# A nanobody against a Pseudomonas helix-turn-helix protein, variant by variant

The target is a helix-turn-helix protein from Pseudomonas, or possibly one domain of it: MTPDEAIGIAIRQSRMAQRLAQEEIGASQSFVSDVERGKKSLTVQRLDAFAKTLGIQPSTLMIHAALISQPEMTIDELFETVRSELRRSCIDSQPPPSLAK

The starting binder is a 122-residue nanobody: EVQLVESGGGLVQPGRSLTLSCAASGFTIEYLVMGWYRQAPGKQRELVAAIFRGSTKYADSVKGRFTISRDNAKNSIYLQMNSLRPEDTALYYCALQFIPLDIGSVDAVDYWGQGTQVTVSS

Predicted complex (target, then binder):
């Protein structure tokens, strides 16, 4: 499965969990449909916009997509991996840069 | 539209077997959590079994007797119930959960089926 397919499934499932129609998430219905089917690649800007409409962090969608594409991995294992990687990338005595905010 | 349709319930004698089926429509179930829950009269609804991708989870009371499975081609899940006991008597519900977090919690379920009755009487 491609990354575009995995993130498209995550967006669709997050939207349906909130009982939202494709027209309700901030882009044309046809564009949302193409994204959910993995037919369009998202820019970081577009991913952030979808996450805002869904009321979640962009990272939530990325984590959901990772669980979809990696069936052998539990959410707890993924969280421990992410935590470990952040420790290697960021020194705990200095806060990481915030996302343009 | 998301729809979950259970079938296969019935009246059986203790020690016998049943297979429950749940056909889902309106989405592909391969990438989400599916489960079986049950509710006996006067009790709260409880997890029986759940499946997410290649992982399964069972209630302790049914381990070794019940098996959940998924058929992606039929967009369906099944519950094979062996060695049935009177305490397995309940209304059995198919459940769908989009987010693979808190698997087994009733509050995490996004959609429910109508239920199918299983009665085990001697």
């Amino acid at each position: 499965m491609t990354p575009d397919e995995a993130i498209g499934i995550a967006i669709r499932q997050s939207r349906m969990a909130q009982r939202l129609a494709q027209e309700e998430i901030g882009a044309s219905q046809s564009f949302v449909s193409d994204v959910e089917r993995g037919k369009k690649s998202l820019t970081v800007q577009r991913l952030d916009a979808f996450a805002k409409t869904l009321g979640i962090q962009p990272s939530t969608l990325m984590i959901h997509a990772a669980l979809i594409s990696q069936p052998e991995m539990t959410i707890d294992e993924l969280f421990e991996t992410v935590r470990s990687e952040l420790r290697r990338s960021c020194i705990d005595s200095q806060p990481p840069p915030s996302l343009a905010k | 539209e998301v729809q979950l349709v259970e079938s296969g319930g019935g009246l059986v004698q203790p020690g016998r077997s049943l297979t429950l089926s749940c056909a889902a429509s309106g989405f592909t179930i391969e990438y989400l959590v599916m489960g079986w829950y049950r509710q006996a009269p006067g009790k709260q609804r409880e997890l029986v079994a759940a499946i997410f991708r290649g992982s399964t989870k069972y209630a302790d009371s049914v381990k070794g007797r019940f098996t959940i499975s998924r058929d992606n081609a039929k967009n369906s899940i099944y519950l094979q119930m062996n060695s049935l006991r009177p305490e397995d008597t309940a209304l059995y519900y198919c459940a769908l959960q989009f987010i693979p977090l808190d698997i087994g919690s009733v509050d995490a379920v996004d959609y429910w089926g109508q239920g199918t009755q299983v009665t085990v009487s001697s």

The site is mostly helical. One stretch of the target offers Ile9, Arg12, Gln13, Met16 and Ala17, with Arg19 in the following loop. Another offers His64, Leu67 and Ile68, then a loop carrying Pro71 and Glu72, then helical Ile75. The nanobody meets them with its three binding loops, CDR1 to CDR3.

All structures and binding effects here are computed, and none has been measured. Each variant is built on the baseline, the best design so far, and compared with it. Numbering is sequential along each chain rather than by an antibody scheme, and residues below belong to the binder unless assigned to the target.

## p.Arg53Tyr

Tyrosine replaces CDR2's Arg53, which hydrogen-bonds to the backbone of target Ile68 and rests against target Pro71. Predicted binding is far worse than the baseline's. No reliable bound structure emerges, but a rigid ring probably cannot reproduce arginine's flexible reach to the backbone.

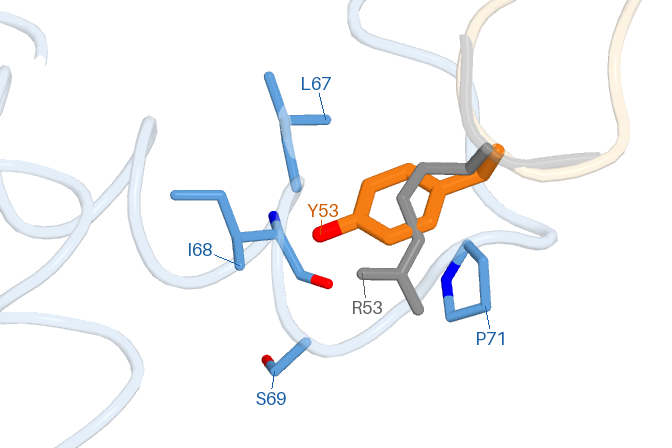
p.Arg53Tyr overlaid on the baseline pose near target Leu67, Ile68, Ser69 and Pro71, with the old side chain gray, the new one orange and the target blue. These views use one predicted model apiece and draw its polar contacts as dashes; the text counts only contacts that most of the models share.

## p.Phe52Leu + p.Arg53Gly + p.Pro100Leu + p.Ile103Arg

Phe52 in CDR2 and Pro100 in CDR3 both lean on target Leu67, Arg53 holds the neighboring backbone, and Ile103 has no lasting partner. After these substitutions, the binder is predicted to bind far more loosely. Its position becomes uncertain. Stripping away the Arg53 side chain is a plausible cause, though it is not isolated.

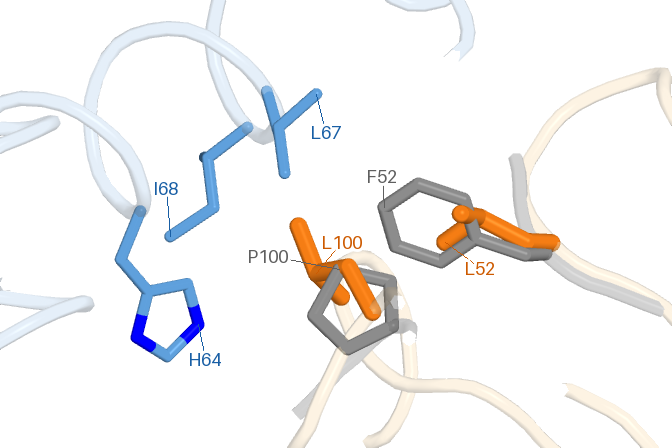
p.Pro100Leu and p.Phe52Leu overlaid on the baseline pose, with target His64, Leu67 and Ile68.

## p.Arg53Tyr + p.Ser55Arg + p.Ile99Val + p.Leu101Val

Alongside Arg53, this variant changes Ser55, which grazes target Pro71, Ile99, which brushes target Ser14 and His64, and Leu101, which contacts target Ile75. The bottom line is much poorer predicted binding. There is no dependable complex to inspect, but p.Arg53Tyr alone could account for the loss.

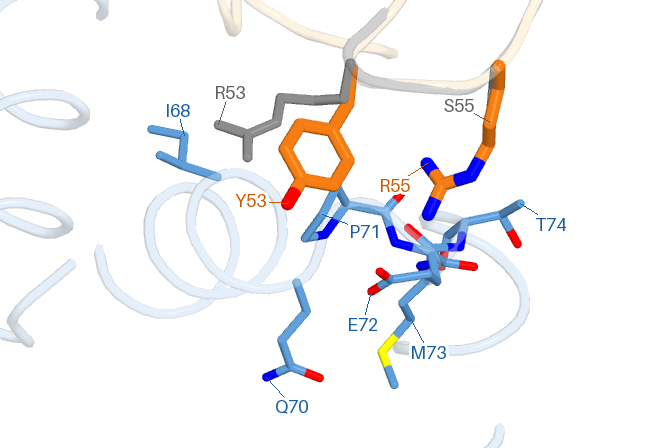
p.Arg53Tyr and p.Ser55Arg overlaid on the baseline pose, with target Ile68, Pro71 and Glu72.

## p.Leu32Gln + p.Arg53Glu + p.Ile99Ser + p.Tyr111Gln

Leu32 in CDR1 skims target Gln13, and Tyr111 in CDR3 lies against target Arg19 and hydrogen-bonds to it. Both become glutamine, while Arg53 turns acidic and Ile99 polar. Modelled binding falls far below the baseline's, with no settled pose. Glutamate cannot donate arginine's hydrogen bond, although the other substitutions may also contribute.

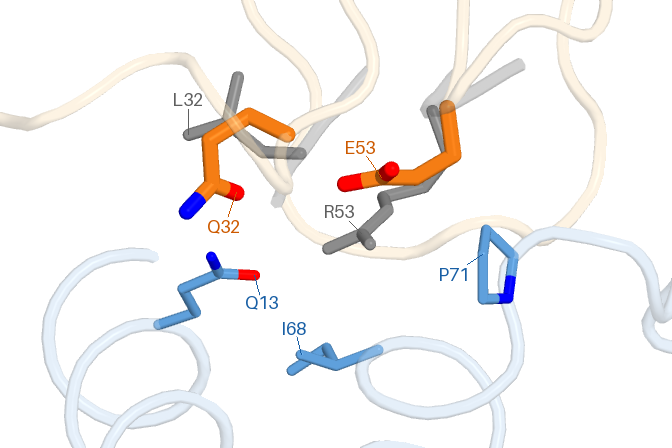
p.Arg53Glu and p.Leu32Gln overlaid on the baseline pose, with target Gln13, Ile68 and Pro71.

## p.Tyr31Trp + p.Ile99Leu + p.Asp110Gly + p.Tyr111Arg

CDR1's Tyr31 sits among target Met1, Ile9 and Ile68, and its backbone bonds to target Gln13. Asp110 and Tyr111 engage target Arg19, while Ile99 makes only glancing contact. With all four replaced, the binder is expected to bind much more weakly. It cannot be placed reliably. Tryptophan may be too bulky for Tyr31's niche, but the effects cannot be separated.

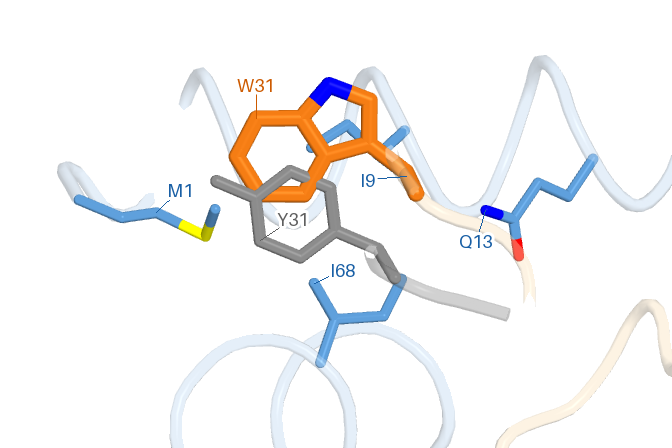
p.Tyr31Trp with target Met1, Ile9, Gln13 and Ile68.

## p.Leu101Val

CDR3's Leu101, which touches target Ile75, shortens to valine. The bottom line is improved predicted binding, and this variant becomes the baseline.

Val101 still reaches target Ile75, while target Ile68 trades its contact with Tyr31 for one with Phe52. Valine is smaller and branches closer to the backbone, which may help the loop settle, though the contacts do not clearly explain the gain.

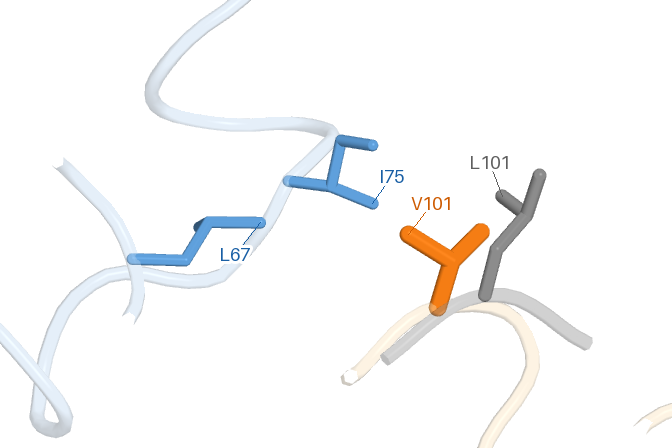
p.Leu101Val with target Leu67 and Ile75.

## p.Phe98Leu + p.Tyr111Trp

In CDR3, Phe98 covers target Gln13, Met16 and Ala17, and Tyr111 hydrogen-bonds to target Arg19. Computed binding after this pair is worse than the baseline's.

Leu98 keeps a backbone bond to target Gln13 but packs only against target Ala17. Trp111 still touches target Arg19, yet both it and the Asp110 backbone now lack hydrogen bonds there. Thinner packing, lost bonds or both could be responsible.

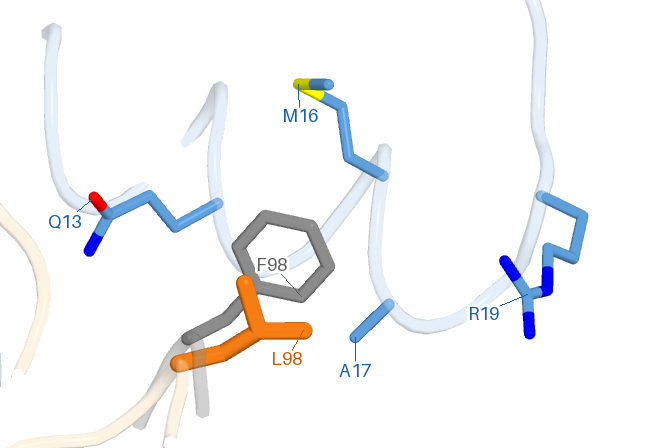
p.Phe98Leu with target Gln13, Met16, Ala17 and Arg19.

## p.Phe52Tyr + p.Ser55Arg

In this baseline, Phe52 nestles against target Leu67, Ile68 and Pro71, and Ser55 bonds to that proline's backbone. After both substitutions, the binder is predicted to bind more loosely.

Tyr52 exchanges the packing for a hydrogen bond to the backbone of target Leu67, and Arg55 engages target Glu72. Elsewhere, Phe27 loses target Arg12 and Phe98 loses its backbone bond. The new polar contacts apparently fail to repay these losses.

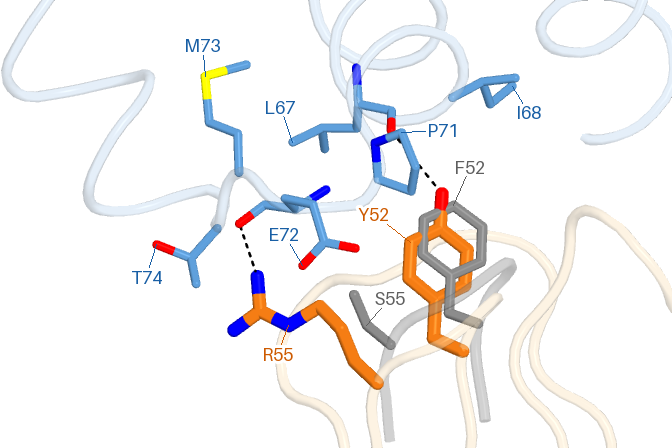
p.Ser55Arg and p.Phe52Tyr with target Leu67, Ile68, Pro71 and Glu72.

## p.Phe52Leu

Leucine replaces the ring lying against target Leu67, Ile68 and Pro71. The predicted result is much poorer binding, without a trustworthy bound arrangement. In this background, leucine may be too small to cover the hydrophobic patch.

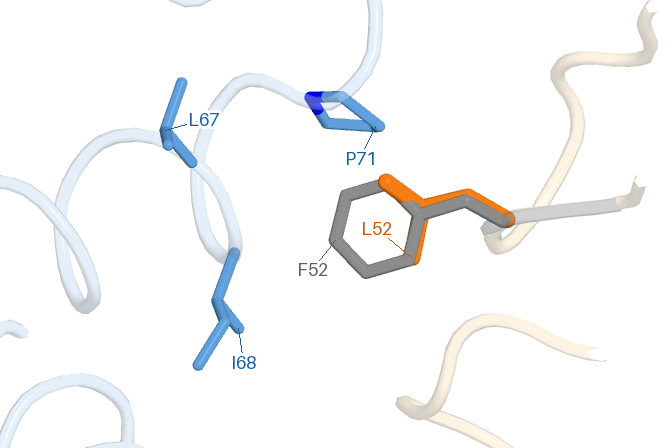
p.Phe52Leu overlaid on the baseline pose, with target Leu67, Ile68 and Pro71.

## p.Leu32Ala + p.Phe52Leu + p.Gly54Arg + p.Phe98Leu

Leu32 only skims target Gln13, and CDR2's Gly54 has no steady contact. Phe52 and Phe98 cover the patches around target Leu67 and Met16, respectively. Predicted binding is better than the baseline's, so all four substitutions carry forward.

Arg54 and Leu52 both meet target Pro71, while Arg53 adds packing against target Ile68 and a bond to the backbone of target Ser69. Leu98 spans target Gln13, Met16 and Ala17, and Ala32 remains marginal. Since p.Phe52Leu fares badly alone, its companions presumably compensate, perhaps through Arg54's added hold on the target loop.

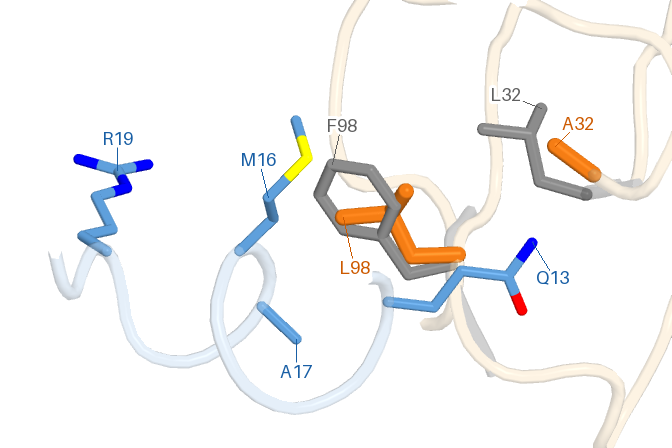
p.Phe98Leu and p.Leu32Ala with target Gln13, Met16, Ala17 and Arg19.

## p.Phe27Leu + p.Tyr31Met + p.Arg53His + p.Arg54Met

In CDR1, Phe27 touches target Met16 and Tyr31 touches target Met1, Ile9 and Ile68. The two arginines hold the target between Ile68 and Pro71. After these substitutions, the binder is expected to bind far more loosely. No convincing pose remains, probably because two binding loops lose their footing together.

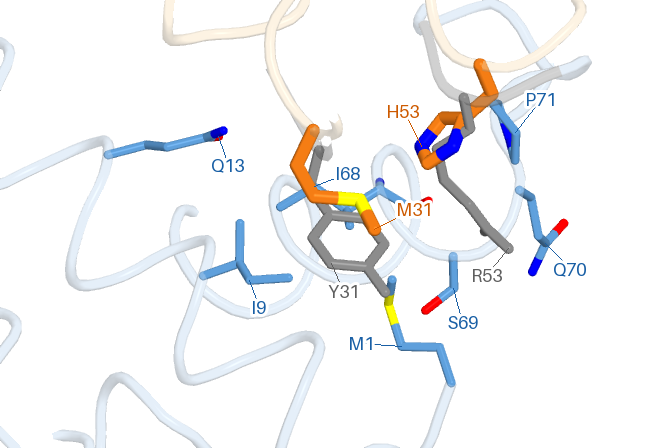
p.Tyr31Met and p.Arg53His with target Met1, Ile9, Gln13, Ile68 and Pro71.

## p.Leu52Phe + p.Leu98Phe

Leu52, beside target Pro71, and Leu98, over target Gln13, Met16 and Ala17, both revert to phenylalanine. The bottom line is improved computed binding, making this the baseline.

Phe52 returns to target Leu67, Phe98 adds a backbone bond to target Gln13, and Phe27 also reaches that glutamine. Hydrogen bonds to target Ser69 and Pro71 disappear. The rings plausibly fill the helical surface better, although neither can be credited individually.

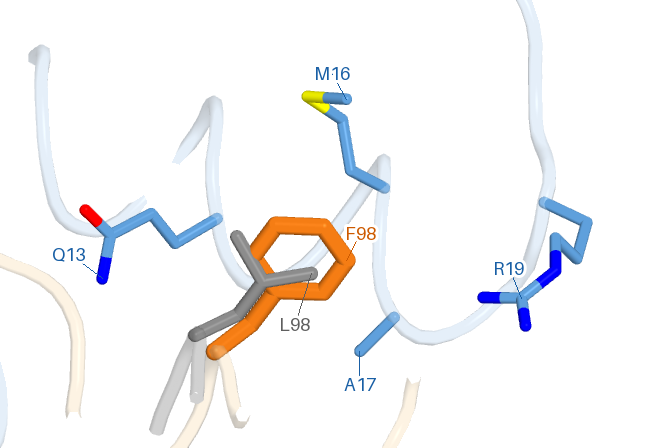
p.Leu98Phe with target Gln13, Met16, Ala17 and Arg19.

## p.Arg54Ser + p.Ser55Arg

Arg54 now lies along target Pro71 and Glu72, making a backbone-to-backbone bond with the first and a salt bridge with the second. Ser55 only grazes the proline. With the arginine shifted one position, modelled binding is far worse than the baseline's.

Ser54 scarcely reaches the target. Arg55 bonds to the backbone of target Pro71 and touches target Glu72, but forms no salt bridge. This suggests that the charge must be placed precisely.

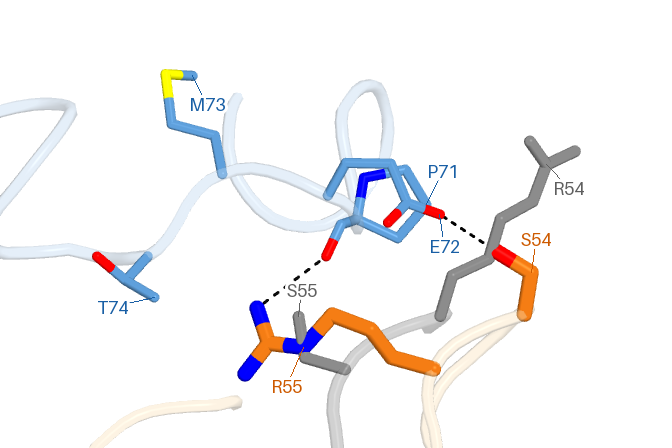
p.Ser55Arg and p.Arg54Ser with target Pro71, Glu72, Met73 and Thr74.

## p.Phe27Arg

Phe27 rests against target Arg12, Gln13 and Met16. With arginine there, the binder is predicted to bind more weakly. Arg27 keeps only the methionine contact and sits near target Arg15, so lost packing and repulsion between positive charges probably both contribute.

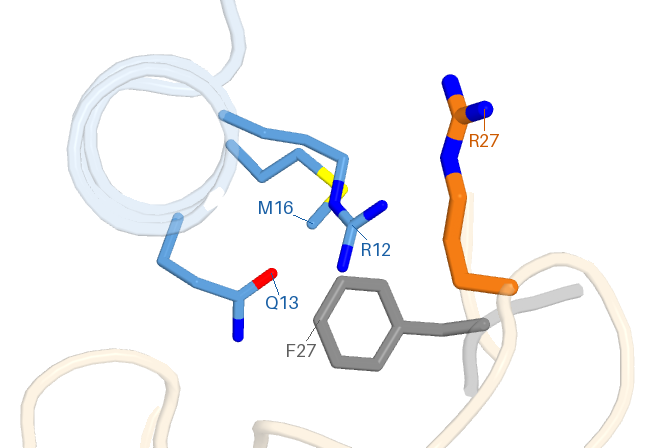
p.Phe27Arg with target Arg12, Gln13 and Met16.

## p.Tyr111Glu

Tyr111, lying against target Arg19, becomes glutamate. On balance, predicted binding is essentially unaffected, and the baseline stays. Glu111 forms a salt bridge with that arginine, which may merely offset the lost ring contact and the cost of drawing charges out of water.

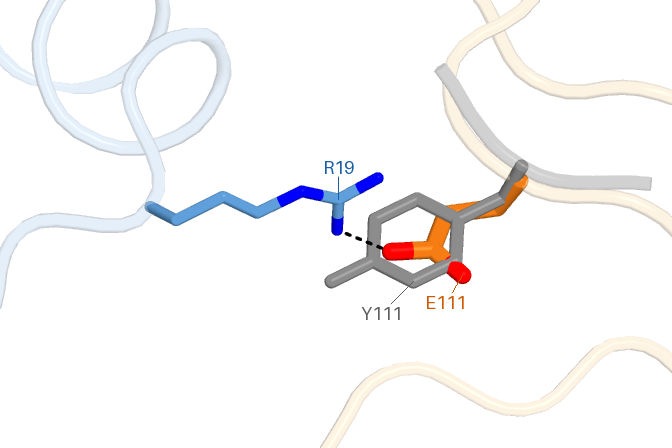
p.Tyr111Glu with target Arg19.

## p.Gly26Ala + p.Arg53Tyr + p.Ser55Asp + p.Tyr111Pro

Gly26 and Ser55 lightly brush target Arg12 and Pro71, respectively. Arg53 grips target Ile68 and Pro71, and Tyr111 contacts target Arg19. Expected binding after these substitutions is far worse than the baseline's, and the pose is unresolved. Losing Arg53 is again the leading suspect, though Asp55 might also repel target Glu72.

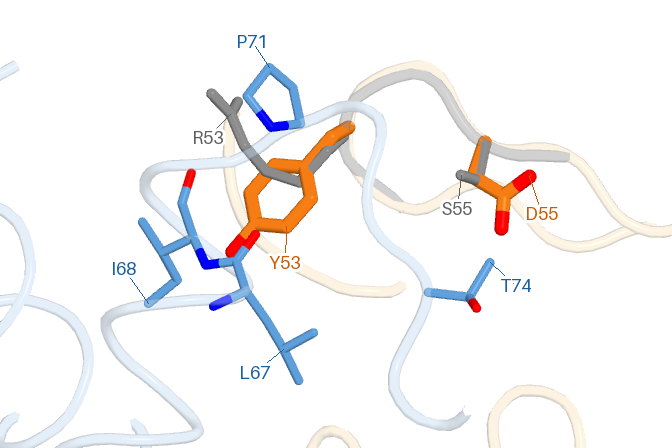
p.Arg53Tyr and p.Ser55Asp overlaid on the baseline pose, with target Leu67, Ile68, Pro71 and Thr74.

## p.Arg53Trp

Tryptophan replaces the arginine that bonds to the backbone of target Ile68 and touches target Pro71. The binder is predicted to bind far more loosely, and no credible complex results. Tryptophan can donate a hydrogen bond, but its broad, stiff ring probably cannot deliver it to the same spot.

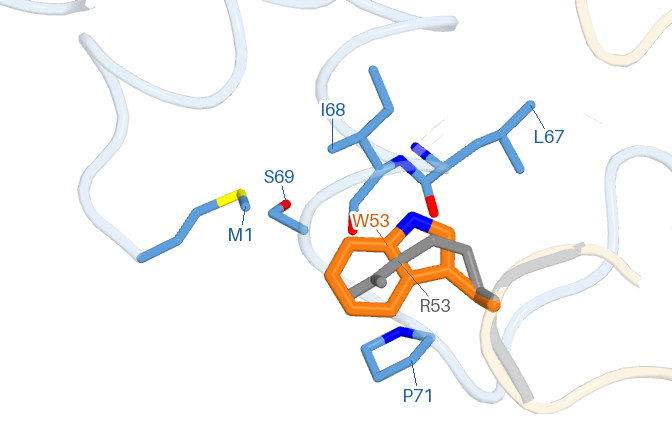
p.Arg53Trp overlaid on the baseline pose, with target Met1, Leu67, Ile68, Ser69 and Pro71.

## p.Tyr111Arg

Arginine replaces the tyrosine next to target Arg19. The bottom line is about the same predicted binding, so Tyr111 stays. Arg111 touches target Arg19 despite their like charges and bonds to the backbone of target Met16, while Asp110 loses its backbone bond. Tolerance of either charge suggests a forgiving position, perhaps open to water.

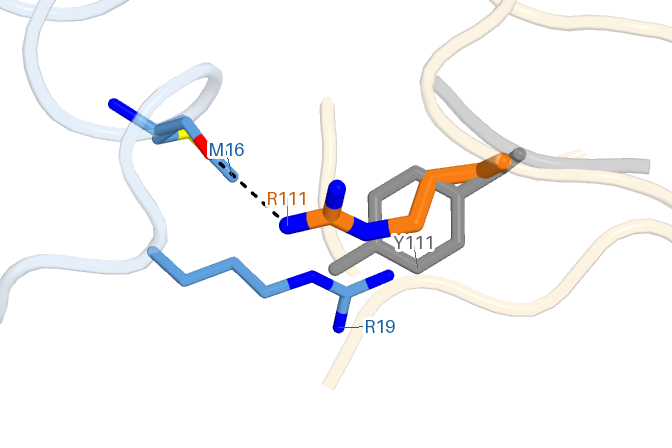
p.Tyr111Arg with target Met16 and Arg19.

## p.Ser55Met

Ser55, in faint contact with target Pro71, becomes methionine. Computed binding is on par with the baseline's, and the substitution is not kept. Met55 stretches across target Glu72, Met73 and Thr74, so the added contacts alone do not explain the unchanged result.

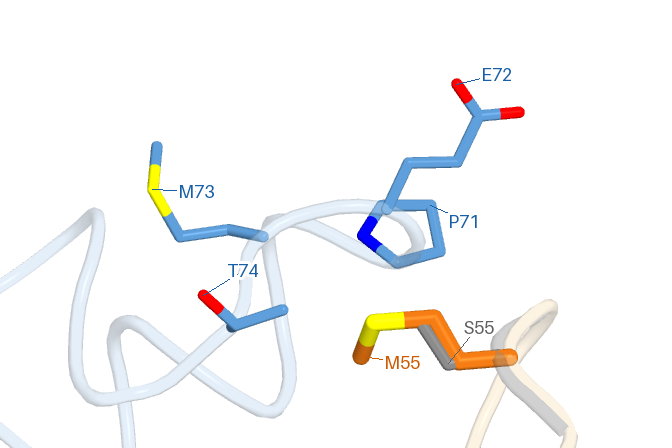
p.Ser55Met with target Pro71, Glu72, Met73 and Thr74.

## The resulting design: p.Leu32Ala + p.Gly54Arg + p.Leu101Val

The best design overall is the baseline reached by restoring both phenylalanines: EVQLVESGGGLVQPGRSLTLSCAASGFTIEYAVMGWYRQAPGKQRELVAAIFRRSTKYADSVKGRFTISRDNAKNSIYLQMNSLRPEDTALYYCALQFIPVDIGSVDAVDYWGQGTQVTVSS

It is predicted to bind far better than the start, with a confidently modelled interface. Only p.Leu101Val shows its benefit alone. The other two substitutions arrive together, although Arg54 has the clearer structural role.

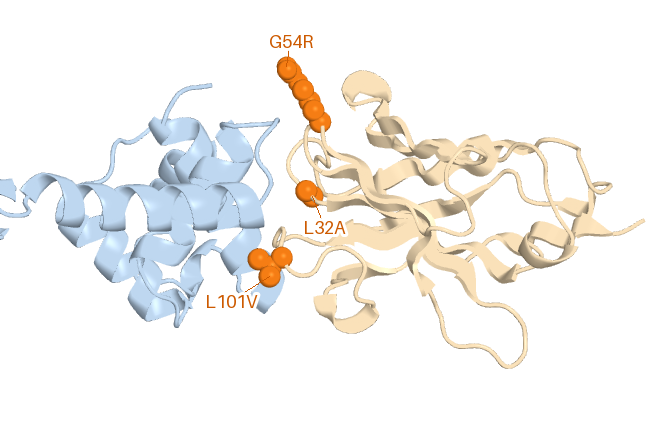
The whole final complex, with the target pale blue, the binder pale orange and side chains that differ from the start as orange spheres.

## What this target wants from a binder

The predictions favor aromatic side chains over the target's helices: Phe27 and Phe98 around target Gln13 and Met16, Phe52 on target Leu67, and Tyr31 by target Ile9, though Tyr31 is never changed alone. In CDR2, they favor Arg53 reaching the backbone of target Ile68 and Arg54 pairing with target Glu72. Compact valine is preferred to leucine at position 101.

Above all, they argue against replacing Arg53, since every variant that does so has far poorer predicted binding. They also disfavor arginine at position 27, shifting arginine from 54 to 55, and shrinking Phe52 and Phe98 to leucine. Position 111 accepts either charge and position 55 accepts methionine, but none of these brings a predicted gain.